The nanobody covered a largely helical surface of a cytochrome c oxidase subunit from Neopterygii, where aromatic and aliphatic side chains lay among polar and charged ones. All structures and binding outcomes described here were computed, and none was measured experimentally.

Target sequence: MSETIEEKIKTYRTAPFDARFPNTNQTRNCYQNYLDFHRCNKALSSKGQDVAPCQWYQRVYKSLCPMGWVSKWDEQIENGNFPGKI

Starting nanobody: QVQLQESGGGLVQAGGSLRLSCTTSGFTSSRYGISWFRQAPGEEREFVGAINLIYKVEDYADSVKGRFTISRDNAKNTFYLQMNSLKTEDTAVYYCAKGPPFGMIRNPASYAYWGQGTQVTVSS

Folding the sequences together gives this model.
């Protein structure tokens, strides 16, 4: 049975985060939520729909991701050189 | 400080065309896009159209679809609203607005940065 995003978030919230020795699951959850935020925004924007439902992904990645990673990824998105598929 | 300034409004005959400009300045990138709204006397602000340059999507109100087009000057912080086949019901004050960097939202309450507006009057 595949895990839901909600189940993954609950597990991740109980784990300590240490940027010197990043947990692989925390790193995957951080990055996946960043991708899902942008994919959600793009899909809803293309339909002319309110992107407010996508805010869940943003709240999660802002709580899980180091600020430096998010700043770099945001710069890459703006410049069009972000390596992830969105 | 983020600033927006509309220009290019005026009086035009029905069936005519106008191009509005929205000049942006400040430290906020214009790559996320801009939205256009309009307001006739005694009415609420109405969504006209939006462009998002990151996701490369455009959205227009049904009342203007096919007649209005949003574009951008590649070298500048200026967005344009090209208005063709104008009708008397297009008479309004037109505003440009800058919302969240990754969203296009039709609700004017979601926008924090607005220009002063430019009057467009379409005569019969």
């Amino acid at each position: 049975m595949s895990e839901t995003i909600e189940e993954k978030i609950k597990t991740y919230r109980t784990a300590p985060f240490d940027a010197r020795f990043p947990n692989t699951n925390q790193t995957r959850n951080c990055y996946q939520n960043y991708l899902d935020f942008h994919r959600c925004n793009k899909a809803l924007s293309s339909k002319g729909q309110d992107v407010a439902p996508c805010q869940w992904y943003q709240r999660v990645y802002k709580s899980l991701c180091p600020m430096g990673w998010v700043s770099k990824w945001d710069e890459q998105i703006e410049n069009g050189n972000f390596p992830g598929k969105i | 400080q983020v600033q927006l300034q509309e220009s290019g409004g005026g009086l035009v005959q029905a069936g005519g065309s106008l191009r509005l400009s929205c000049t942006t300045s400040g430290f906020t990138s214009s790559r996320y896009g801009i939205s256009w709204f309009r307001q006739a006397p005694g009415e609420e602000r109405e969504f006209v159209g939006a462009i998002n340059l990151i996701y490369k999507v455009e959205d227009y109100a049904d009342s203007v679809k096919g007649r209005f087009t949003i574009s951008r000057d590649n070298a500048k912080n200026t967005f344009y609203l090209q208005m063709n086949s104008l009708k008397t019901e297009d008479t309004a004050v037109y505003y440009c607005a800058k919302g969240p960097p990754f969203g296009m939202i039709r609700n004017p309450a979601s926008y924090a940065y607005w220009g002063q507006g430019t009057q467009v009057t379409v005569s019969s």

Residues were numbered sequentially along each chain, not by an antibody scheme. In the binder's CDR1, Arg31 hydrogen-bonded to the backbone of target Glu78. In CDR2, Ile54, Tyr55 and Val57 met target Ile77, His38 and Ser45, respectively. In CDR3, Phe102 lay against target Phe37, His38, Asp74 and Ile77. All substitutions were made in the binder, on the best design so far (the baseline), and were carried forward only where stated.

## Variant 1

With tyrosine in place of Ile54 and glutamine in place of Tyr55, predicted binding strength shrank sharply. Ile54 had touched target Ile77, while Tyr55 had hydrogen-bonded to target His38 and rested against Asn41 and Lys42. No reliable pose emerged, but glutamine may have replaced that broad ring poorly.

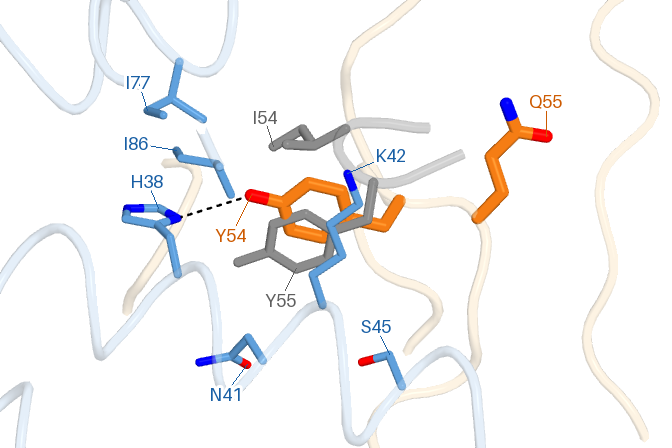
Tyrosine in place of Ile54 and glutamine in place of Tyr55 near target His38 and Ile77, with old side chains gray, new ones orange and target residues blue. Each close-up shows one of several predicted models, with close polar atoms joined by dashes; some don't hold up in repeat predictions, and the text doesn't count them.

## Variant 2

Aspartate in place of Tyr55 and threonine in place of Gly103 weakened predicted binding and left the pose uncertain. Either losing the ring or adding bulk where glycine had grazed target Ser45 and Val51 could have been responsible.

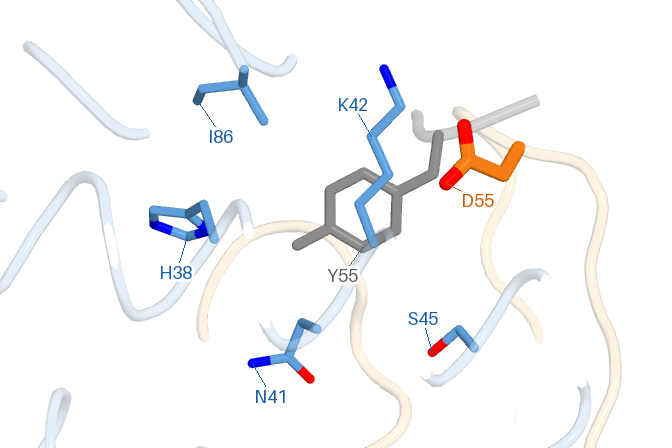
Aspartate in place of Tyr55, near target His38, Asn41 and Lys42.

## Variant 3

With isoleucine in place of Ser29 and tyrosine in place of Arg31, modelled affinity held steady, and the baseline stood. Both positions lost touch with target Glu78, but Tyr31 settled against target Asp74, perhaps compensating.

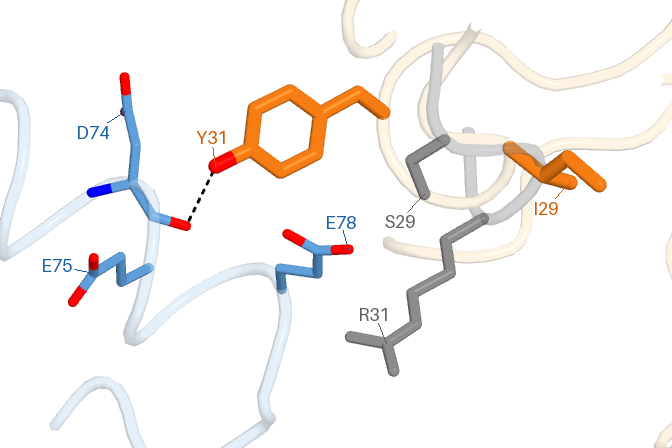
Isoleucine in place of Ser29 and tyrosine in place of Arg31, overlaid in the new pose near target Asp74 and Glu78.

## Variant 4

When serine in place of Met104 and tyrosine in place of Ile105 were introduced, predicted binding weakened. The original nonpolar side chains had met target Ser45 and Val51, respectively; without a dependable pose, the cause remained unclear.

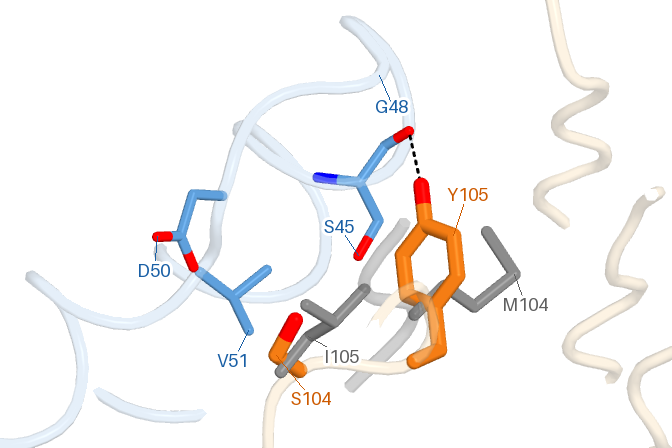
Serine in place of Met104 and tyrosine in place of Ile105, near target Ser45 and Val51.

## Variant 5

With aspartate in place of Val57 and lysine in place of Arg106, the modelled complex was far less stable and its geometry uncertain. Val57 had covered target Ser45 and Ser46, whereas Arg106 only brushed target Gly48. Burying a charge at position 57 was a plausible cost.

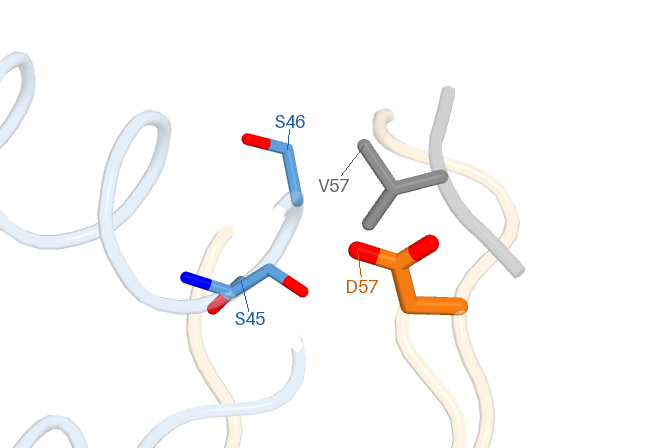
Aspartate in place of Val57, near target Ser45 and Ser46.

## Variant 6

Tyrosine in place of Ser29 and tryptophan in place of Tyr55 were expected to reduce binding greatly. No convincing pose formed. Ser29 had been marginal, so a poor fit of the larger ring beside target His38 seemed the likelier cause.

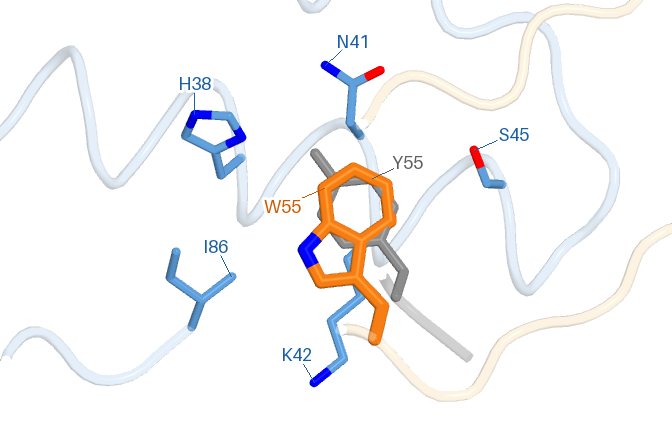
Tryptophan in place of Tyr55, near target His38, Asn41 and Lys42.

## Variant 7

For lysine in place of Ser30 and valine in place of Gly103, predicted binding strength grew, and both entered the baseline. Unlike serine, Lys30 engaged the target, touching Asn79, and both it and Arg31 formed backbone-to-backbone hydrogen bonds with target Glu78. Arg31 also reached target Gly80, and Phe102 target Glu78. Val103 had no persistent contact, so either substitution may have acted through loop shape.

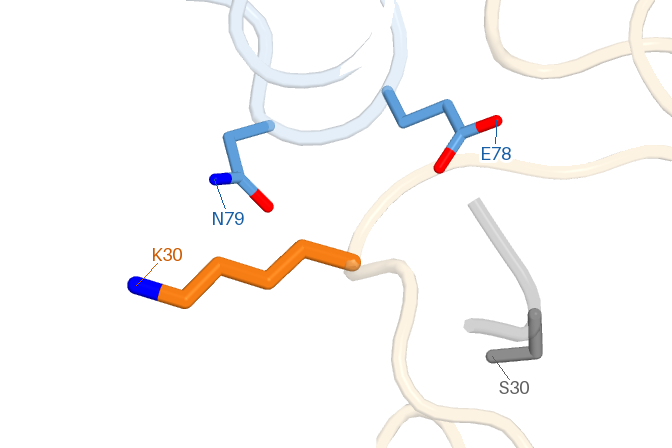
Lysine in place of Ser30, overlaid in the new pose near target Glu78 and Asn79.

## Variant 8

Tryptophan in place of Ile54 and leucine in place of Tyr55 weakened predicted binding relative to the new baseline. The pose shifted: position 54 lost target Ile77, and Leu55, with no hydroxyl to bond to target His38 and Asn41, moved to Ser45 and Ser46. New contacts, including a salt bridge from binder Lys98 to target Glu78, apparently did not offset this and the lost CDR1 backbone bonds.

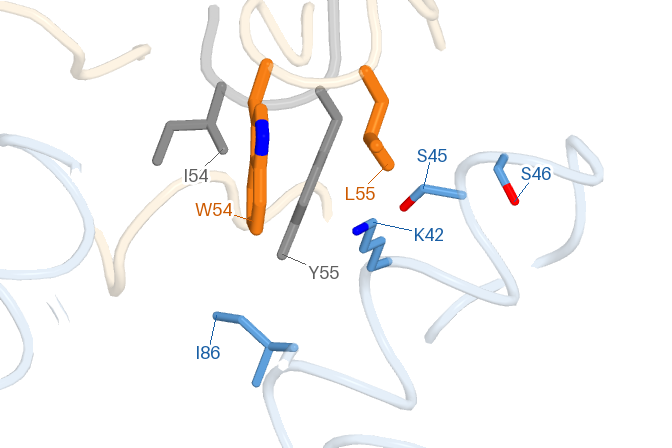
Tryptophan in place of Ile54 and leucine in place of Tyr55, overlaid in the new pose near target Ser45 and Ser46.

## Variant 9

With glycine in place of Arg31 and phenylalanine in place of Tyr55, computed affinity fell steeply, leaving no trustworthy pose. Phenylalanine lacked tyrosine's hydrogen-bonding hydroxyl, while glycine may have loosened CDR1 beside target Glu78.

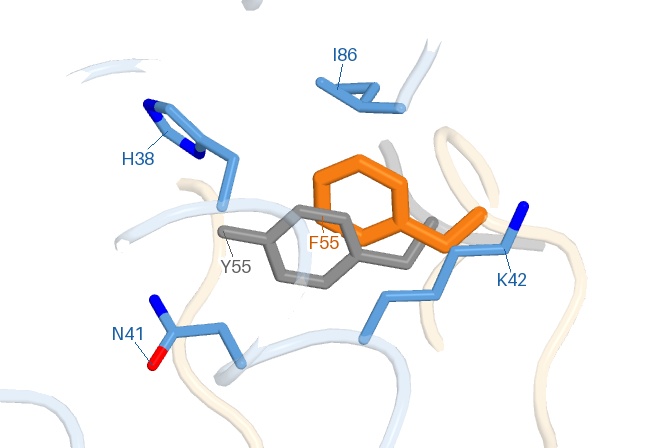
Phenylalanine in place of Tyr55, laid onto the baseline pose near target His38 and Asn41.

## Variant 10

When leucine in place of Ile54 and arginine in place of Ile105 were introduced, modelled binding weakened. Contacts with target Ile77 and Val51 survived, and Arg105 added a salt bridge to target Asp50. However, the CDR1 backbone bonds to target Glu78 disappeared, possibly outweighing that gain.

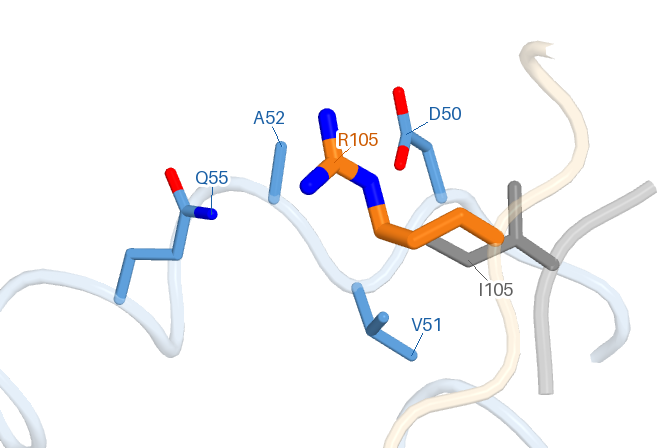
Arginine in place of Ile105, near target Asp50, Val51 and Ala52.

## Variant 11

With leucine in place of Val57 and aspartate in place of Phe102, the predicted complex was less stable. Its pose was unresolved, but a carboxylate probably suited neither the nonpolar target Phe37 and Ile77 nor the acidic Asp74 and Glu78 that had surrounded the ring.

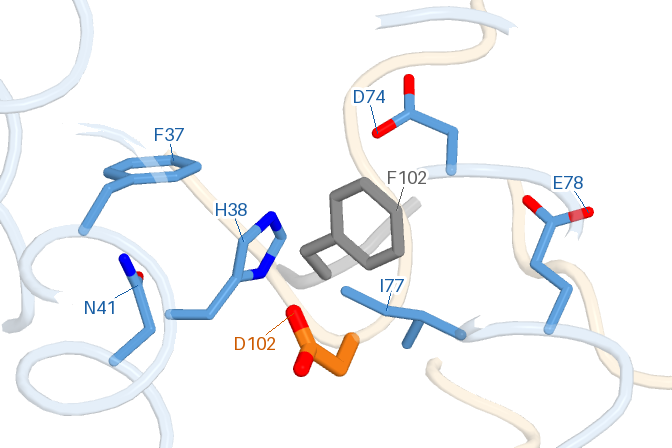
Aspartate in place of Phe102, near target Phe37, Asp74 and Ile77.

## Variant 12

Histidine in place of Lys30 and aspartate in place of Glu58 were expected to reduce binding. Glu58 had only skimmed target Ser45, and neither new residue held a contact. Positions 30 and 31 lost their backbone bonds to target Glu78, again suggesting that CDR1 placement mattered.

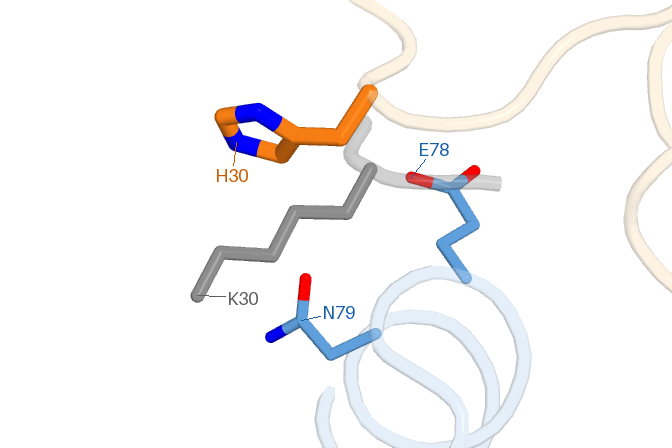
Histidine in place of Lys30, near target Glu78 and Asn79.

## Variant 13

For threonine in place of Arg31 and isoleucine in place of Phe102, predicted binding strength shrank markedly, with no settled pose. Isoleucine may have filled the site by target Phe37 poorly, and threonine may have disturbed the backbone pairing with target Glu78.

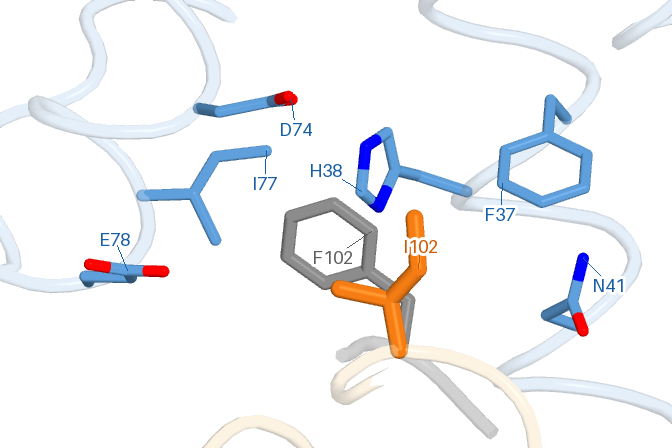
Isoleucine in place of Phe102, near target Phe37, His38 and Ile77.

## Variant 14

Lysine in place of Arg31 and glutamate in place of Val57 greatly weakened predicted binding, and the binder could not be placed reliably. Lysine preserved the positive charge near target Glu78, so suspicion fell on the acid beside target Ser45 and Ser46, as in variant 5.

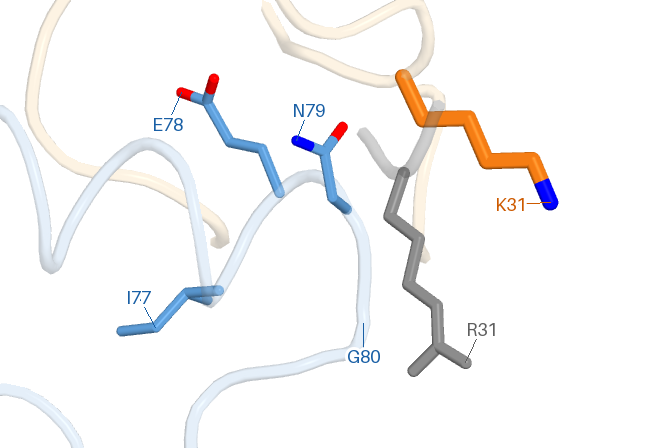
Lysine in place of Arg31, near target Glu78 and Gly80.

## Variant 15

With aspartate in place of Tyr55 and tyrosine in place of Arg106, modelled affinity dropped sharply. The pose was uncertain, but the substitutions removed both the ring beside target His38 and an arginine that by then hydrogen-bonded to the backbone of target Gly48.

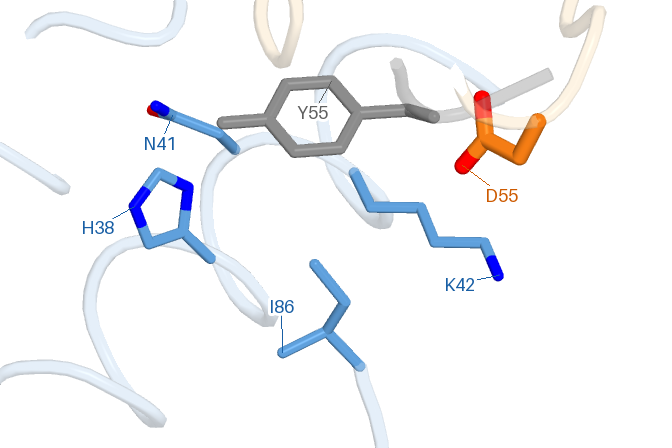
Aspartate in place of Tyr55, laid onto the baseline pose near target His38 and Asn41.

## Variant 16

When lysine in place of Arg31 and glutamate in place of Lys56 were introduced, predicted binding improved, and both were retained. Lys31 kept arginine's contacts with target Glu78 and Gly80, further implicating Glu57 in variant 14. Position 56 held no contact before or after, and Ile105 lost target Val51, so the contacts did not explain the gain.

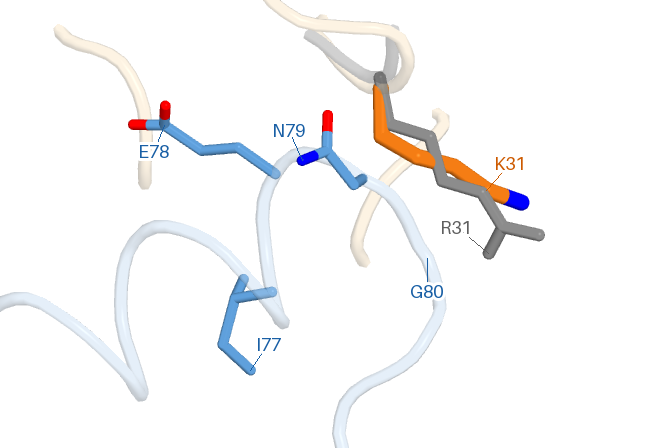
Lysine in place of Arg31, near target Glu78 and Gly80.

## Variant 17

With threonine in place of Met104 and valine in place of Ile105, the modelled complex was far more stable, and this became the baseline. Thr104 lost methionine's faint contact with target Ser45, and Val105 only grazed target Val51. Val103 gained contact with target Asn41, while Phe102 lost its backbone hydrogen bond to that residue. The smaller side chains may have let CDR3 settle, although the contacts hardly explained so large a gain.

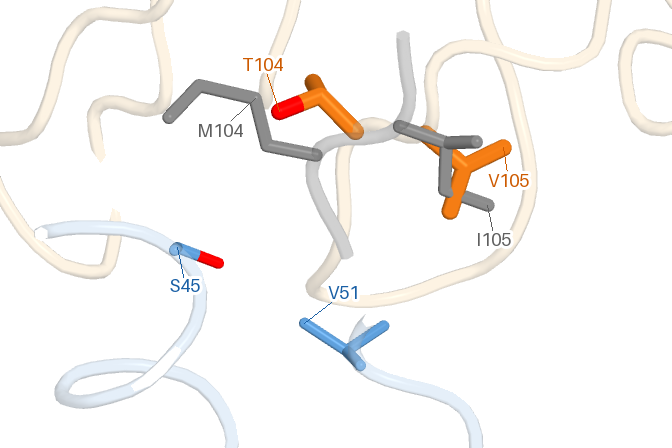
Threonine in place of Met104 and valine in place of Ile105, near target Ser45 and Val51.

## Variant 18

Asparagine in place of Val57 and leucine in place of Phe102 were expected to reduce binding severely. Asn57 gained hydrogen bonds to target Lys42 and Ser45, but Leu102 reached only target Phe37 and His38. Losing the ring's span to target Asp74, Ile77 and Glu78 probably dominated.

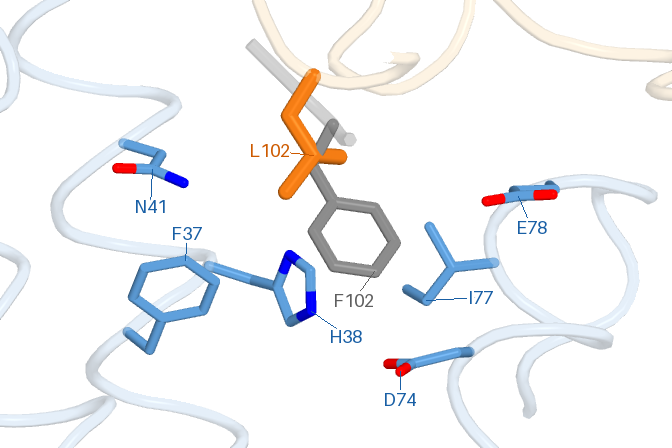
Leucine in place of Phe102, near target Phe37, His38 and Ile77.

## Variant 19

For histidine in place of Asp59 and valine in place of Phe102, predicted binding strength shrank substantially. His59 met target Gly48 more fully, but Val102 retained only target Phe37, Tyr55 lost its bond to target Asn41, and Val103 left target Asn41 and Val51. An underfilled site at position 102 may have unsettled its neighbors.

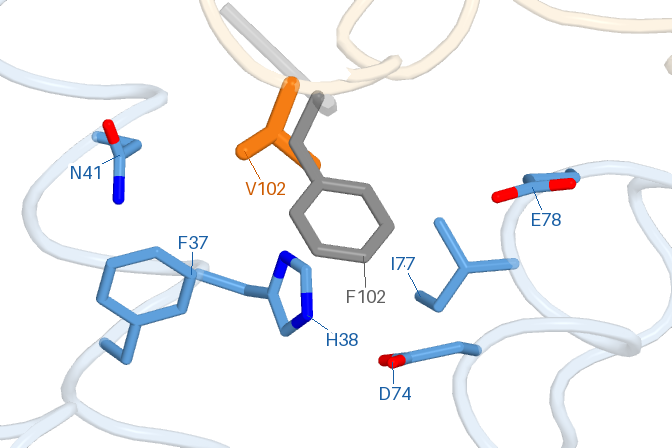
Valine in place of Phe102, near target Phe37, Asn41 and Ile77.

## The preferred interface

Variant 17 was the best design, with far stronger predicted binding than the start. It carried the new residues Lys30, Lys31, Glu56, Val103, Thr104 and Val105.

Final nanobody: QVQLQESGGGLVQAGGSLRLSCTTSGFTSKKYGISWFRQAPGEEREFVGAINLIYEVEDYADSVKGRFTISRDNAKNTFYLQMNSLKTEDTAVYYCAKGPPFVTVRNPASYAYWGQGTQVTVSS

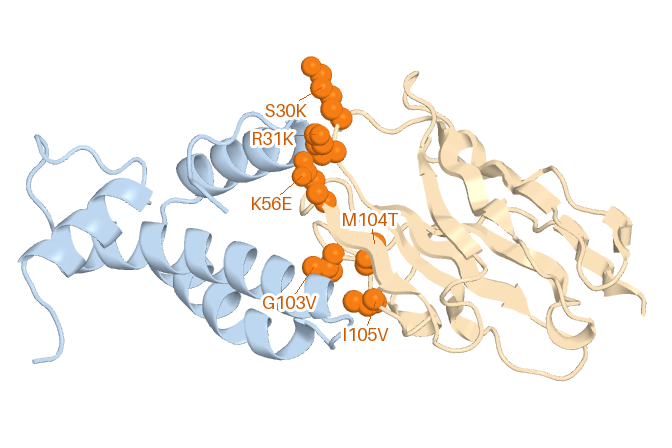
The final complex, with the target pale blue, the binder pale orange and side chains differing from the start as orange spheres.

Because substitutions came in pairs, individual preferences remained inferences. The predictions favored phenylalanine at binder position 102, spanning target Phe37, His38, Asp74, Ile77 and Glu78, and tyrosine at 55, hydrogen-bonding to target His38 and Asn41. Around these, they favored compact nonpolar residues at 54, 57 and 103, small branched ones at 104 and 105, and a CDR1 whose backbone paired with target Glu78, here with lysines at 30 and 31. They argued against replacing either aromatic anchor, placing an acid at 57, or gaining a salt bridge at the expense of the CDR1 backbone bonds.